Mutating an antibody Fv against a deaminase immunity protein

The chemical problem here is a surface that mixes exposed hydrophobic side chains with many acidic ones. A binder has to cover the greasy parts without stripping water from carboxylates it cannot pair with. The target is the double-stranded DNA deaminase immunity protein of Burkholderia cenocepacia. All structures and binding effects below are computed, not measured.

Target: MYADDFDGEIEIDEVDSLVEFLSRRPAFDANNFVLTFEESGFPQLNIFAKNDIAVVYYMDIGENFVSKGNSASGGTEKFYENKLGGEVDLSKDCVVSKEQMIEAAKQFFATKQRPEQLTWSEL

Starting Fv: VH: QITLKESGPTLVKPTQTLTLTCTVSGFPLILYDMNWIRQPPGKALEWLGVIYLFDTTYYNAAFMSRLTITKDNSKNQVVLTMNNMDPVDTATYYCARSKKLLRISPFDYWGQGTLVTVSS VL: DIQMTQSPSSLSASVGDRVTITCKASQDISNRLAWYQQKPGKAPKLLIYDASSRATGVPDRFSGSGYGTDFTFTISSLQPEDIATYFCQQAYDYPVTFGQGTKLEIK

Here is the predicted structure of the unmutated complex.
């Protein structure tokens, strides 16, 4: 599986390597991950992570989804799109735990399909 | 078929604000980073800035005080705004796409370019 | 900013010749180098990325090599349609910077 973060691209062949990679926070106590099996880059998981929280996107041509968290509060949480900053304000309604993000990524790694371990909102 | 097309050509006077629109088709704009590059007559290409998938921007420091890049995914448009134009800003302006790889990616598709002339 | 220096600035060669253009970075850029072809009055076209990978649909006669600071672009057998200016571009750090170009003409 091709994987990309703030520090570059690697290839991941094992679940333990995936979990280790998803724990990386190179800048701003944050990262942005892209996980895909295709050279086209789609379908992909695109993951904003900061500390122990994340927002997960499943993106494919014509179909885009964002994680739905357990909070119904309004407001936004700040994430970072790249190691230079690139601040992105994302709805708190989309925020999931780091553990939920890792389980979703594991399911994507195993199935190549949109993870069922998360609740999704269609974009 | 993937296409990018810059608005123009444009004539502006010194001190005026330039606005260029890049209209894209054949790919979903939300899935790619979009760049603006210019080429002054007889000179090397100059990268101006990028707007990322989720609308964050990064600008070349030489231009950042007067440069704004925005996009509208529903209209398939990327907009360059450049304030306080000067005759030295006369160039062909290009929009170009790059893949979201979180590192600097090459520009795989470019617009045809648009001439911007700055003169009194 | 990372300065990219190309040589030669212009080149004249015959159809069928092997053409070589070099690009030097002012610092180590790993393999983060791209080559573009720009025909008169047209936008640049991506030929090579990551120093040696051909973009989709690019003929096999175009190749690249190098790592670190010194990079080479080669046309193995020059064709009439290869009349263009060729640019290198570093993709290592912002701002993205380009070489000044090499103008290629056919004798």
């Amino acid at each position: 599986m091709y994987a990309d973060d703030f520090d570059g691209e690697i290839e991941i062949d094992e679940v333990d390597s995936l979990v280790e990679f998803l724990s990386r926070r190179p800048a701003f106590d944050a990262n942005n991950f892209v996980l895909t099996f295709e050279e086209s880059g789609f379908p992909q998981l695109n993951i904003f992570a900061k500390n122990d929280i994340a927002v997960v996107y499943y993106m494919d041509i014509g179909e885009n989804f964002v994680s739905k968290g357990n909070s119904a509060s309004g407001g936004t949480e700040k994430f970072y799109e790249n190691k230079l900053g690139g601040e992105v304000d994302l709805s708190k309604d989309c925020v999931v735990s780091k553990e939920q993000m890792i389980e979703a990524a594991k399911q994507f790694f195993a199935t190549k399909q949109r993870p069922e371990q998360l609740t999704w909102s269609e974009l | 078929q993937i296409t990018l097309k810059e608005s123009g050509p444009t004539l502006v006077k010194p001190t005026q604000t330039l606005t260029l629109t890049c209209t894209v088709s054949g790919f979903p704009l939300i899935l790619y980073d979009m760049n603006w590059i210019r080429q002054p007559p007889g000179k090397a290409l100059e990268w101006l800035g990028v707007i990322y998938l989720f609308d964050t921007t990064y600008y070349n420091a030489a231009f950042m005080s007067r440069l704004t890049i925005t996009k509208d995914n529903s209209k398939n448009q990327v907009v360059l705004t450049m304030n306080n134009m000067d005759p030295v800003d006369t160039a062909t302006y290009y929009c170009a796409r790059s893949k979201k790889l979180l590192r600097i990616s090459p520009f795989d598709y470019w617009g045809q370019g648009t001439l911007v002339t700055v003169s009194s | 900013d990372i300065q990219m220096t190309q040589s030669p600035s212009s080149l004249s060669a015959s159809v069928g010749d092997r053409v070589t253009i070099t690009c030097k970075a002012s610092q180590d850029i790993s393999n983060r180098l791209a080559w573009y072809q720009q025909k008169p009055g047209k936008a640049p076209k991506l030929l090579i990325y990551d120093a040696s990978s051909r973009a989709t649909g690019v003929p096999d006669r175009f190749s690249g090599s190098g790592y670190g600071t010194d990079f080479t672009f080669t046309i193995s057998s020059l064709q009439p349609e290869d009349i263009a200016t060729y640019f290198c571009q570093q993709a290592y750090d912002y701002p993205v910077t380009f070489g000044q170009g090499t103008k290629l003409e056919i004798k």

Numbering is sequential along each chain rather than by an antibody scheme. Binder residues carry HC or LC for heavy or light chain, and unprefixed residues are the target's. The baseline is the best design so far, initially the starting Fv, which has no reliably modelled position on the target.

In round 1, HC Tyr52Gly in CDR-H2 is predicted to disfavor binding. It removes an aromatic ring and frees the backbone, but neither version docks convincingly, so contacts cannot explain the result. The baseline stays.

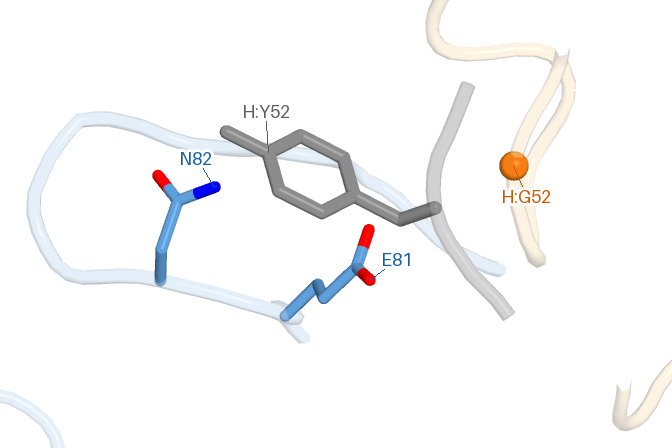
HC Tyr52Gly near Glu81 and Asn82, with the old side chain gray, the new one orange and target residues blue. Here and below, any dashes link polar atoms that lie close in one sampled model; a bond that most other predictions lack is treated as absent in the text.

When round 2 introduces HC Lys100Asn + LC Arg32Lys, predicted binding improves, and the pair becomes the baseline. The Fv now adopts a credible pose, with HC Asn100 in CDR-H3 grazing Asp4, Val34, Phe42, Gln44 and Asn46. LC Lys32 in CDR-L1 has no consistent partner. This round alone cannot divide the credit.

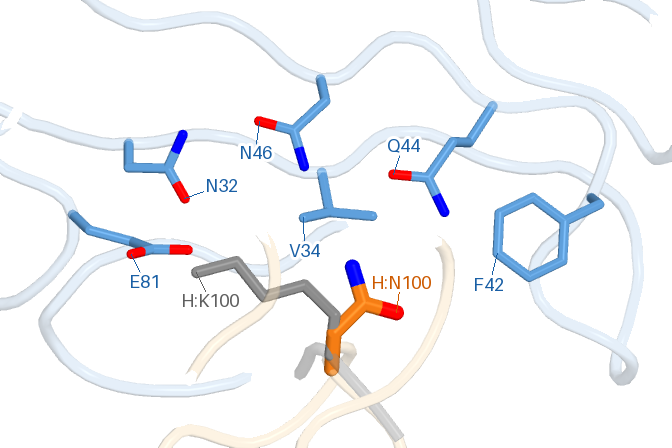
HC Lys100Asn beside Val34, Phe42, Gln44 and Asn46.

For HC Lys99Val in round 3, the predicted outlook is neutral. This CDR-H3 position swaps a glancing contact with Glu39 for one with Ser40, so little seems to be at stake. The mutation is not kept.

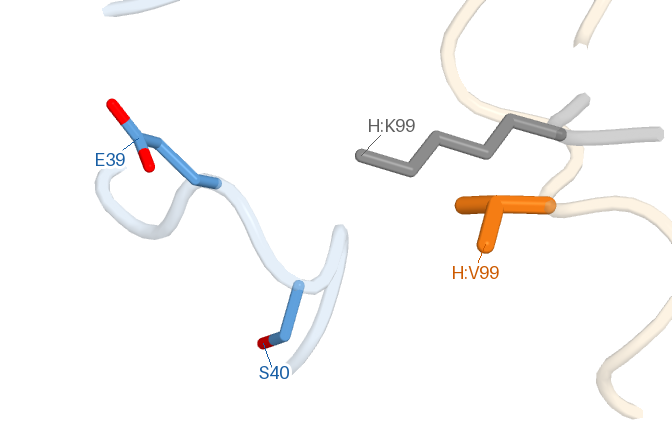
HC Lys99Val beside Glu39 and Ser40.

According to the prediction, round 4's HC Asn100Lys leaves the Fv no better or worse at holding the target. The restored lysine hydrogen-bonds to Asn32 and rests on Val34, while HC Arg103 loses its own bond to Asn32. The baseline stays. Since this variant differs from the start only by LC Arg32Lys, that mutation may account for much of round 2's gain.

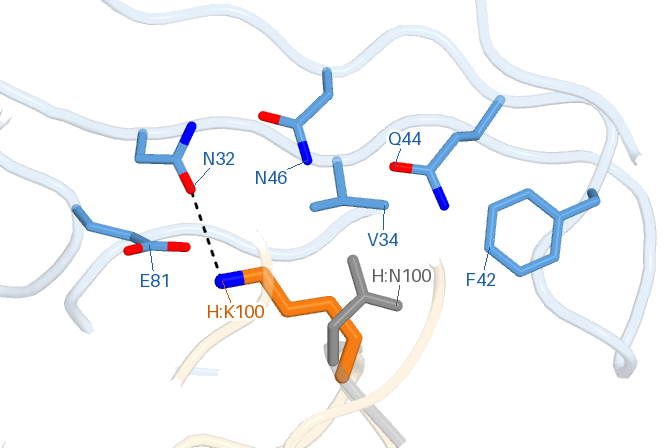
HC Asn100Lys among Asn32, Val34 and Gln44.

Round 5's HC Tyr52Ile + HC Phe54Glu variant is expected to bind far less tightly than the baseline and is dropped. Beforehand, both rings lie against Glu81, and HC Phe54 also contacts Asn46, Phe48, Tyr57 and Val88. Afterward, no dependable pose remains. Putting a carboxylate into a partly aromatic pocket beside Glu81 is a plausible cause, although neither mutation is tested alone.

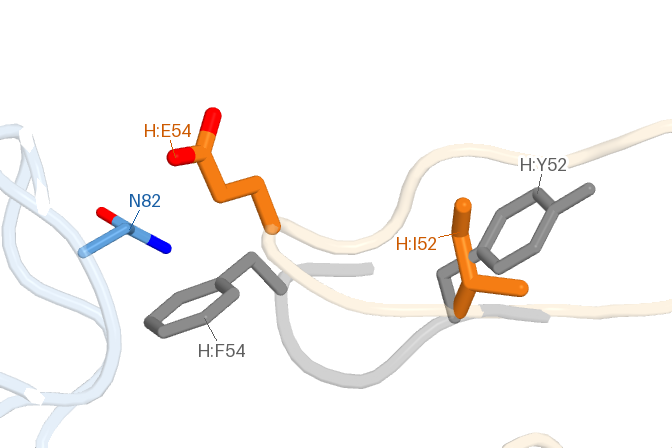
HC Tyr52Ile + HC Phe54Glu near Asn82, with the old binder overlaid on the new pose.

In round 6, HC Tyr52Phe appears to improve modelled binding greatly and is carried forward. The ring keeps its contact with Glu81 and adds Leu84. Elsewhere, LC Tyr49 gains a hydrogen bond to Glu39, and LC Asp50 no longer sits near the like-charged Glu9. Only a hydroxyl has been removed, which suggests that a plain ring is cheaper to bury against this target loop.

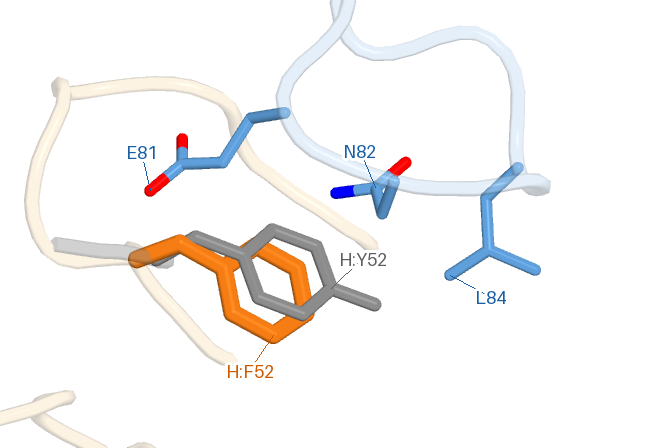
HC Tyr52Phe beside Glu81, Asn82 and Leu84.

Applied to the baseline in round 7, HC Leu31Phe + HC Leu53Ile + HC Leu101Arg is computed to be neutral. HC Phe31 in CDR-H1 adds contacts with Asp60 and Asn64, and HC Arg101 forms a salt bridge with Glu9. However, HC Ile53 loses Met59, and LC Lys32 gives up its own bridge to Glu9. Gains and losses may cancel, and the set is not kept.

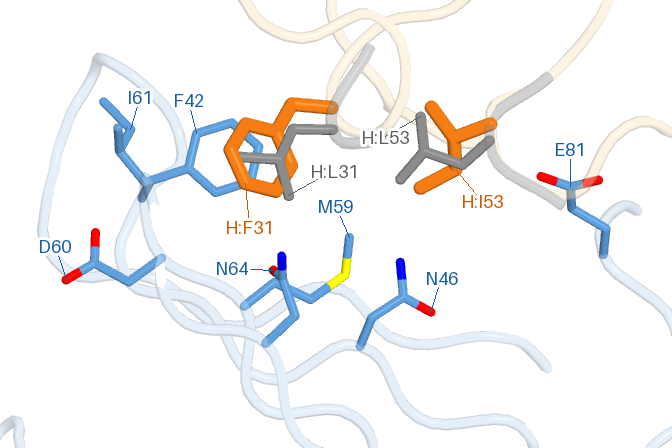
HC Leu31Phe + HC Leu53Ile near Phe42, Met59, Asp60, Ile61 and Asn64.

When round 8 retries HC Lys99Val, predicted binding is weakened, so lysine stays. In this baseline the lysine lies against Ser40, whereas valine finds no lasting contact, and the hydrogen bond from HC Asn100 to Gln44 also goes. A mutation that is neutral in one background can be costly in another.

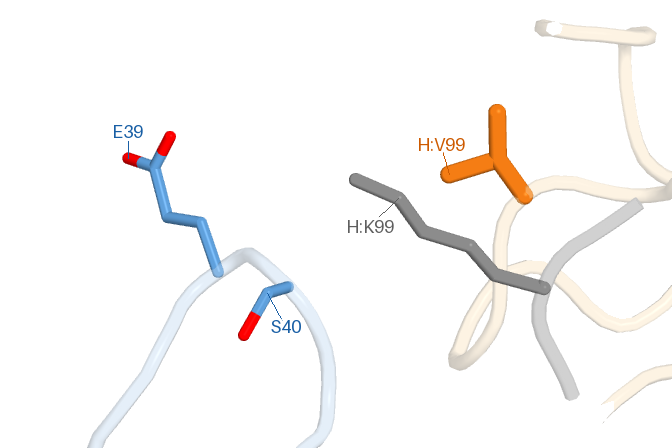
HC Lys99Val near Glu39 and Ser40.

For round 9's HC Asp55Gly + LC Asn31Ser + LC Ser53Thr, the predicted outlook is positive, and all three join the baseline. HC position 55 only brushes Glu81 before and after, and neither LC position engages the target steadily. HC Phe54 gains contact with Met59. Removing a negative charge near Glu81 or relaxing the CDR-H2 turn could help, but no mutation is isolated.

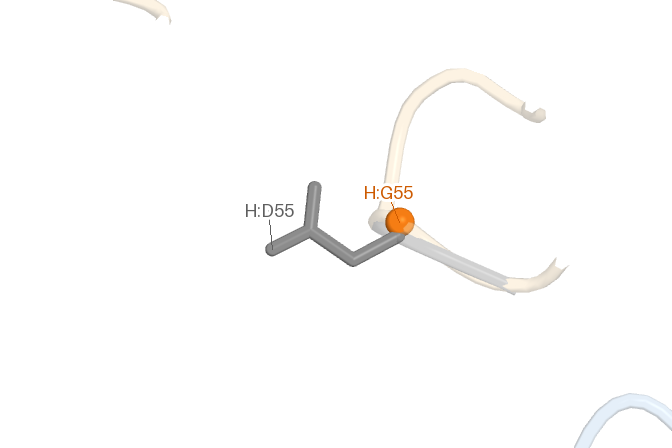
HC Asp55Gly, with no target residue close enough to draw.

The prediction for round 10 is that HC Ile30Met makes the Fv slightly better at holding the target, and it is kept. Both side chains skim Met59 and Asn64 from CDR-H1, so the contacts do not explain this small gain.

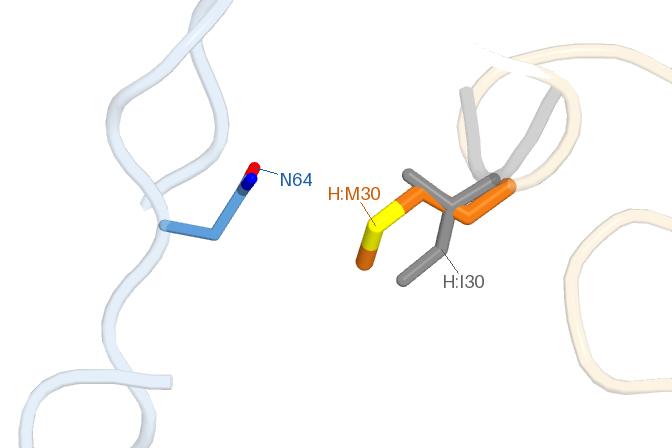
HC Ile30Met beside Asn64.

Round 11's HC Thr56Arg variant is expected to bind far less tightly and is discarded. The threonine in CDR-H2 hydrogen-bonds to Glu81 through both backbone and side chain and sits against Gly86 and Glu87. With arginine, the pose becomes uncertain. A positive charge looks attractive among these acids, but the space probably calls for a short hydroxyl-bearing residue.

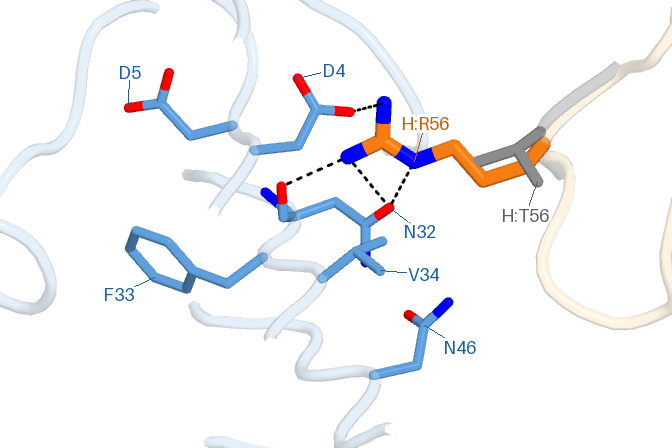
HC Thr56Arg near Asp4, Asp5, Asn32 and Val34, with the old binder overlaid on the new pose.

In round 12, HC Thr56Ser appears to improve computed binding and enters the baseline. Serine preserves the hydrogen bonding to Glu81 and the contact with Gly86, while letting go of Glu87. The hydroxyl seems to be the useful part, and threonine's methyl may crowd the loop.

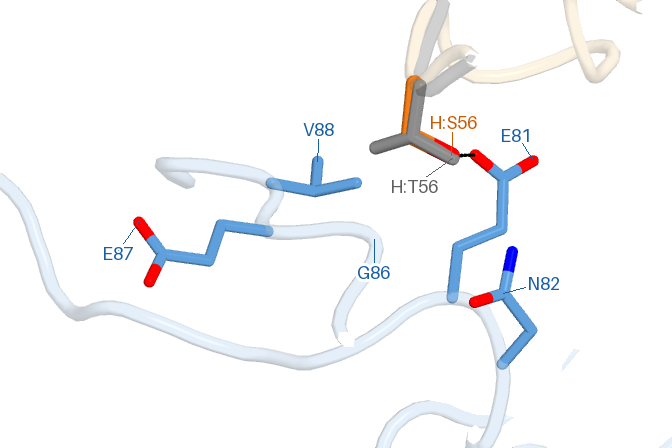
HC Thr56Ser beside Glu81, Gly86 and Glu87.

Applied in round 13, HC Lys99Asn is predicted to be binding-neutral and is not adopted. Lysine by now donates a hydrogen bond to the Glu39 backbone, while asparagine has no stable partner. That bond therefore looks dispensable.

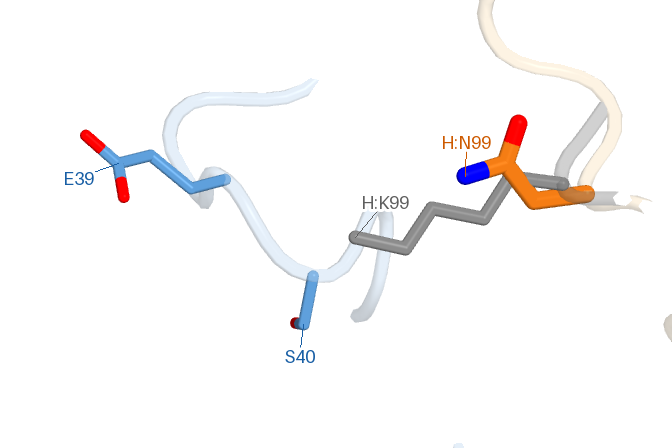
HC Lys99Asn beside Glu39 and Ser40.

When round 14 introduces HC Phe52Gly, predicted binding is greatly weakened, so phenylalanine stays. Glycine loses Leu84 and scarcely reaches Glu81. The hydrogen bonds from the HC Phe54 backbone to Glu81 and from HC Asn100 to Gln44 also disappear. Together with round 1, this suggests that the ring both fills space and steadies its neighbors.

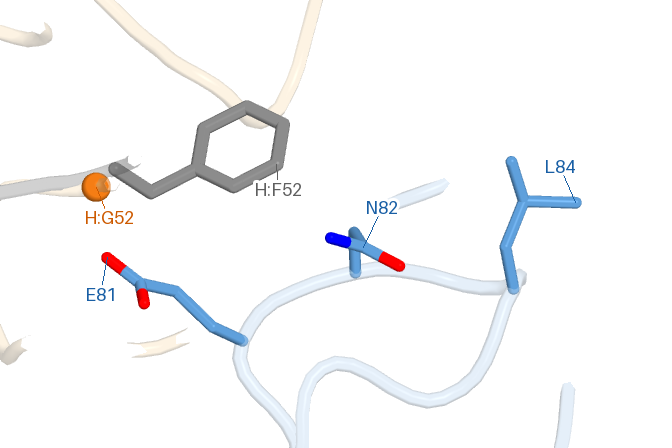
HC Phe52Gly beside Glu81, Asn82 and Leu84.

For HC Asn100Lys, retried in round 15, the computed outlook is negative, and asparagine is retained. Lysine bonds to Asn32 and the Glu81 backbone but forfeits the hydrogen bond to Gln44, while HC Leu101 shifts off Tyr2 and Gly41. The round 4 baseline lacks that Gln44 bond, which may be why the swap is harmless there.

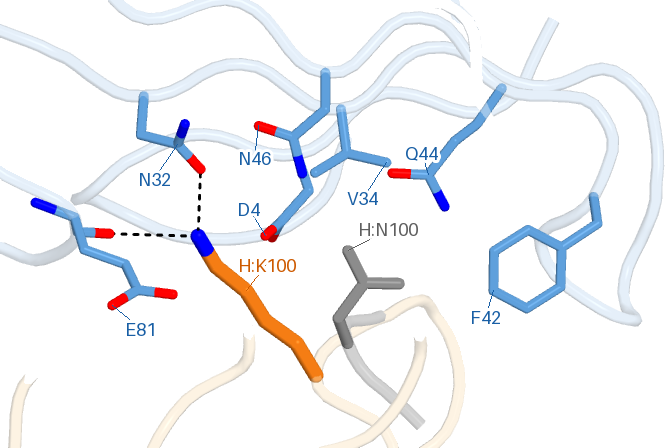
HC Asn100Lys among Asn32, Gln44 and Glu81.

According to the prediction, round 16's HC Lys99Glu makes the Fv worse at holding the target, and it is dropped. The bond to the Glu39 backbone goes, as does the contact between HC Tyr32 and Phe42. Since asparagine loses the same bond without penalty, a likelier cause is the negative charge near Glu39 or the accompanying rearrangement.

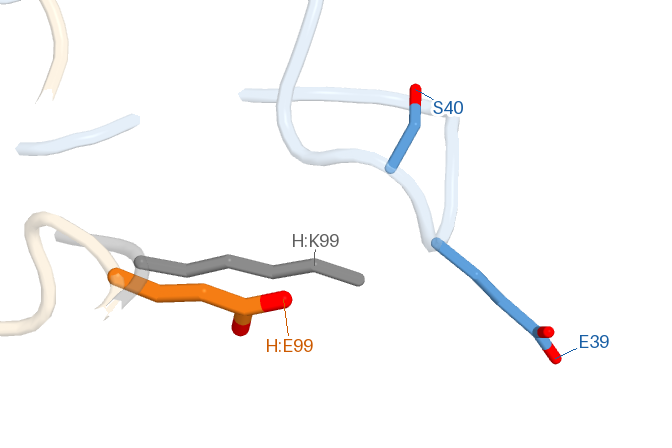
HC Lys99Glu beside Glu39 and Ser40.

Round 17's HC Leu53Val variant is expected to bind about as tightly as the baseline, which stays. The shorter side chain loses Met59 but keeps the backbone hydrogen bond to Glu81, just as isoleucine does in round 7. The backbone seems to matter more here than side-chain reach.

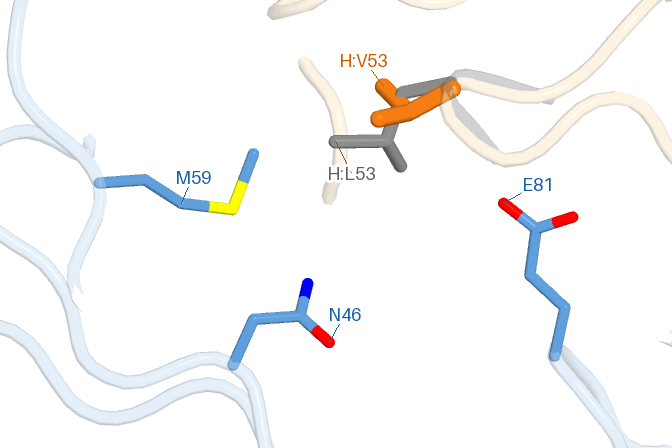
HC Leu53Val near Asn46, Met59 and Glu81.

In round 18, HC Tyr58Arg appears to impair modelled binding severely and is rejected. Both residues lie against Leu84, but with arginine, LC Tyr94 loses its contact there. The backbone bonds from HC Leu53 to Glu81 and HC Leu102 to Tyr2 also vanish, and a new salt bridge between HC Arg103 and Asp4 does not compensate. This CDR-H2 ring probably helps seat the surrounding loops.

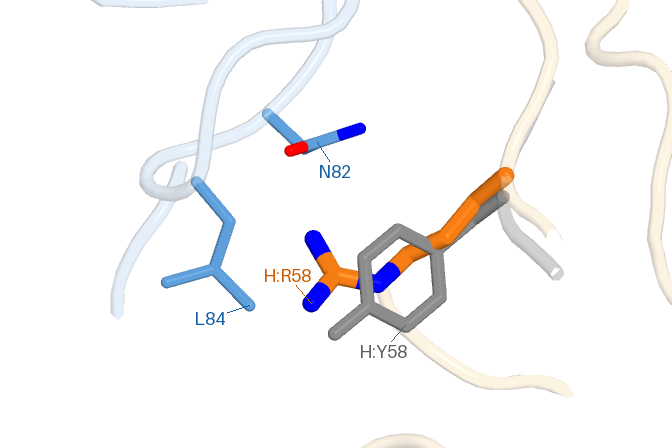
HC Tyr58Arg beside Asn82 and Leu84.

The best design overall is the round 12 baseline, carrying HC Ile30Met + HC Tyr52Phe + HC Asp55Gly + HC Thr56Ser + HC Lys100Asn + LC Asn31Ser + LC Arg32Lys + LC Ser53Thr. It is predicted to bind far better than the start, with a confidently modelled interface.

Final Fv: VH: QITLKESGPTLVKPTQTLTLTCTVSGFPLMLYDMNWIRQPPGKALEWLGVIFLFGSTYYNAAFMSRLTITKDNSKNQVVLTMNNMDPVDTATYYCARSKNLLRISPFDYWGQGTLVTVSS VL: DIQMTQSPSSLSASVGDRVTITCKASQDISSKLAWYQQKPGKAPKLLIYDASTRATGVPDRFSGSGYGTDFTFTISSLQPEDIATYFCQQAYDYPVTFGQGTKLEIK

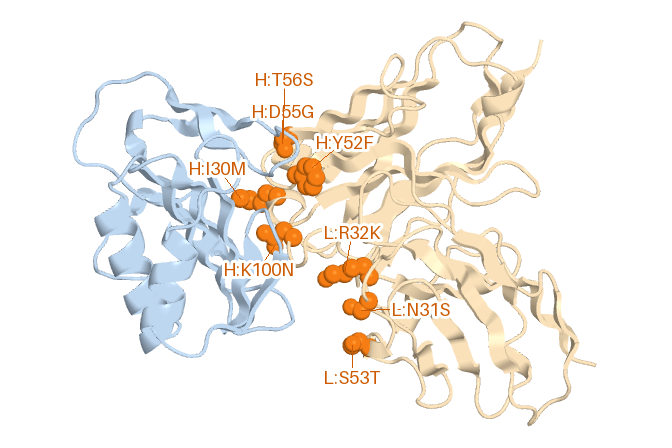
The whole final complex, with the target pale blue, the binder pale orange and side chains that differ from the start as orange spheres.

The predictions favor an interface built around CDR-H2. They prefer HC Phe52 against Glu81 and Leu84, an aromatic HC Tyr58 sharing Leu84 with LC Tyr94, and probably a hydrophobic ring at HC position 54 among Phe48, Tyr57, Met59 and Val88. The acid of Glu81 is met by the loop's backbone and a small hydroxyl at HC position 56, preferably serine.

Around that core, HC Leu31 and HC Tyr32 cover Phe42, and HC Leu102 makes backbone bonds to Tyr2 and Asp4. The models favor a neutral amide at HC position 100 for Gln44 and place LC Lys32 in a salt bridge with Glu9. HC position 53 tolerates a smaller aliphatic residue, and HC position 99 accepts lysine or asparagine.

The predictions argue against glycine at HC position 52, glutamate or valine at HC position 99, and probably an acid at HC position 54. Acidic as this target is, they also strongly disfavor arginine at HC positions 56 and 58, where local fit appears to count for more than opposite charge.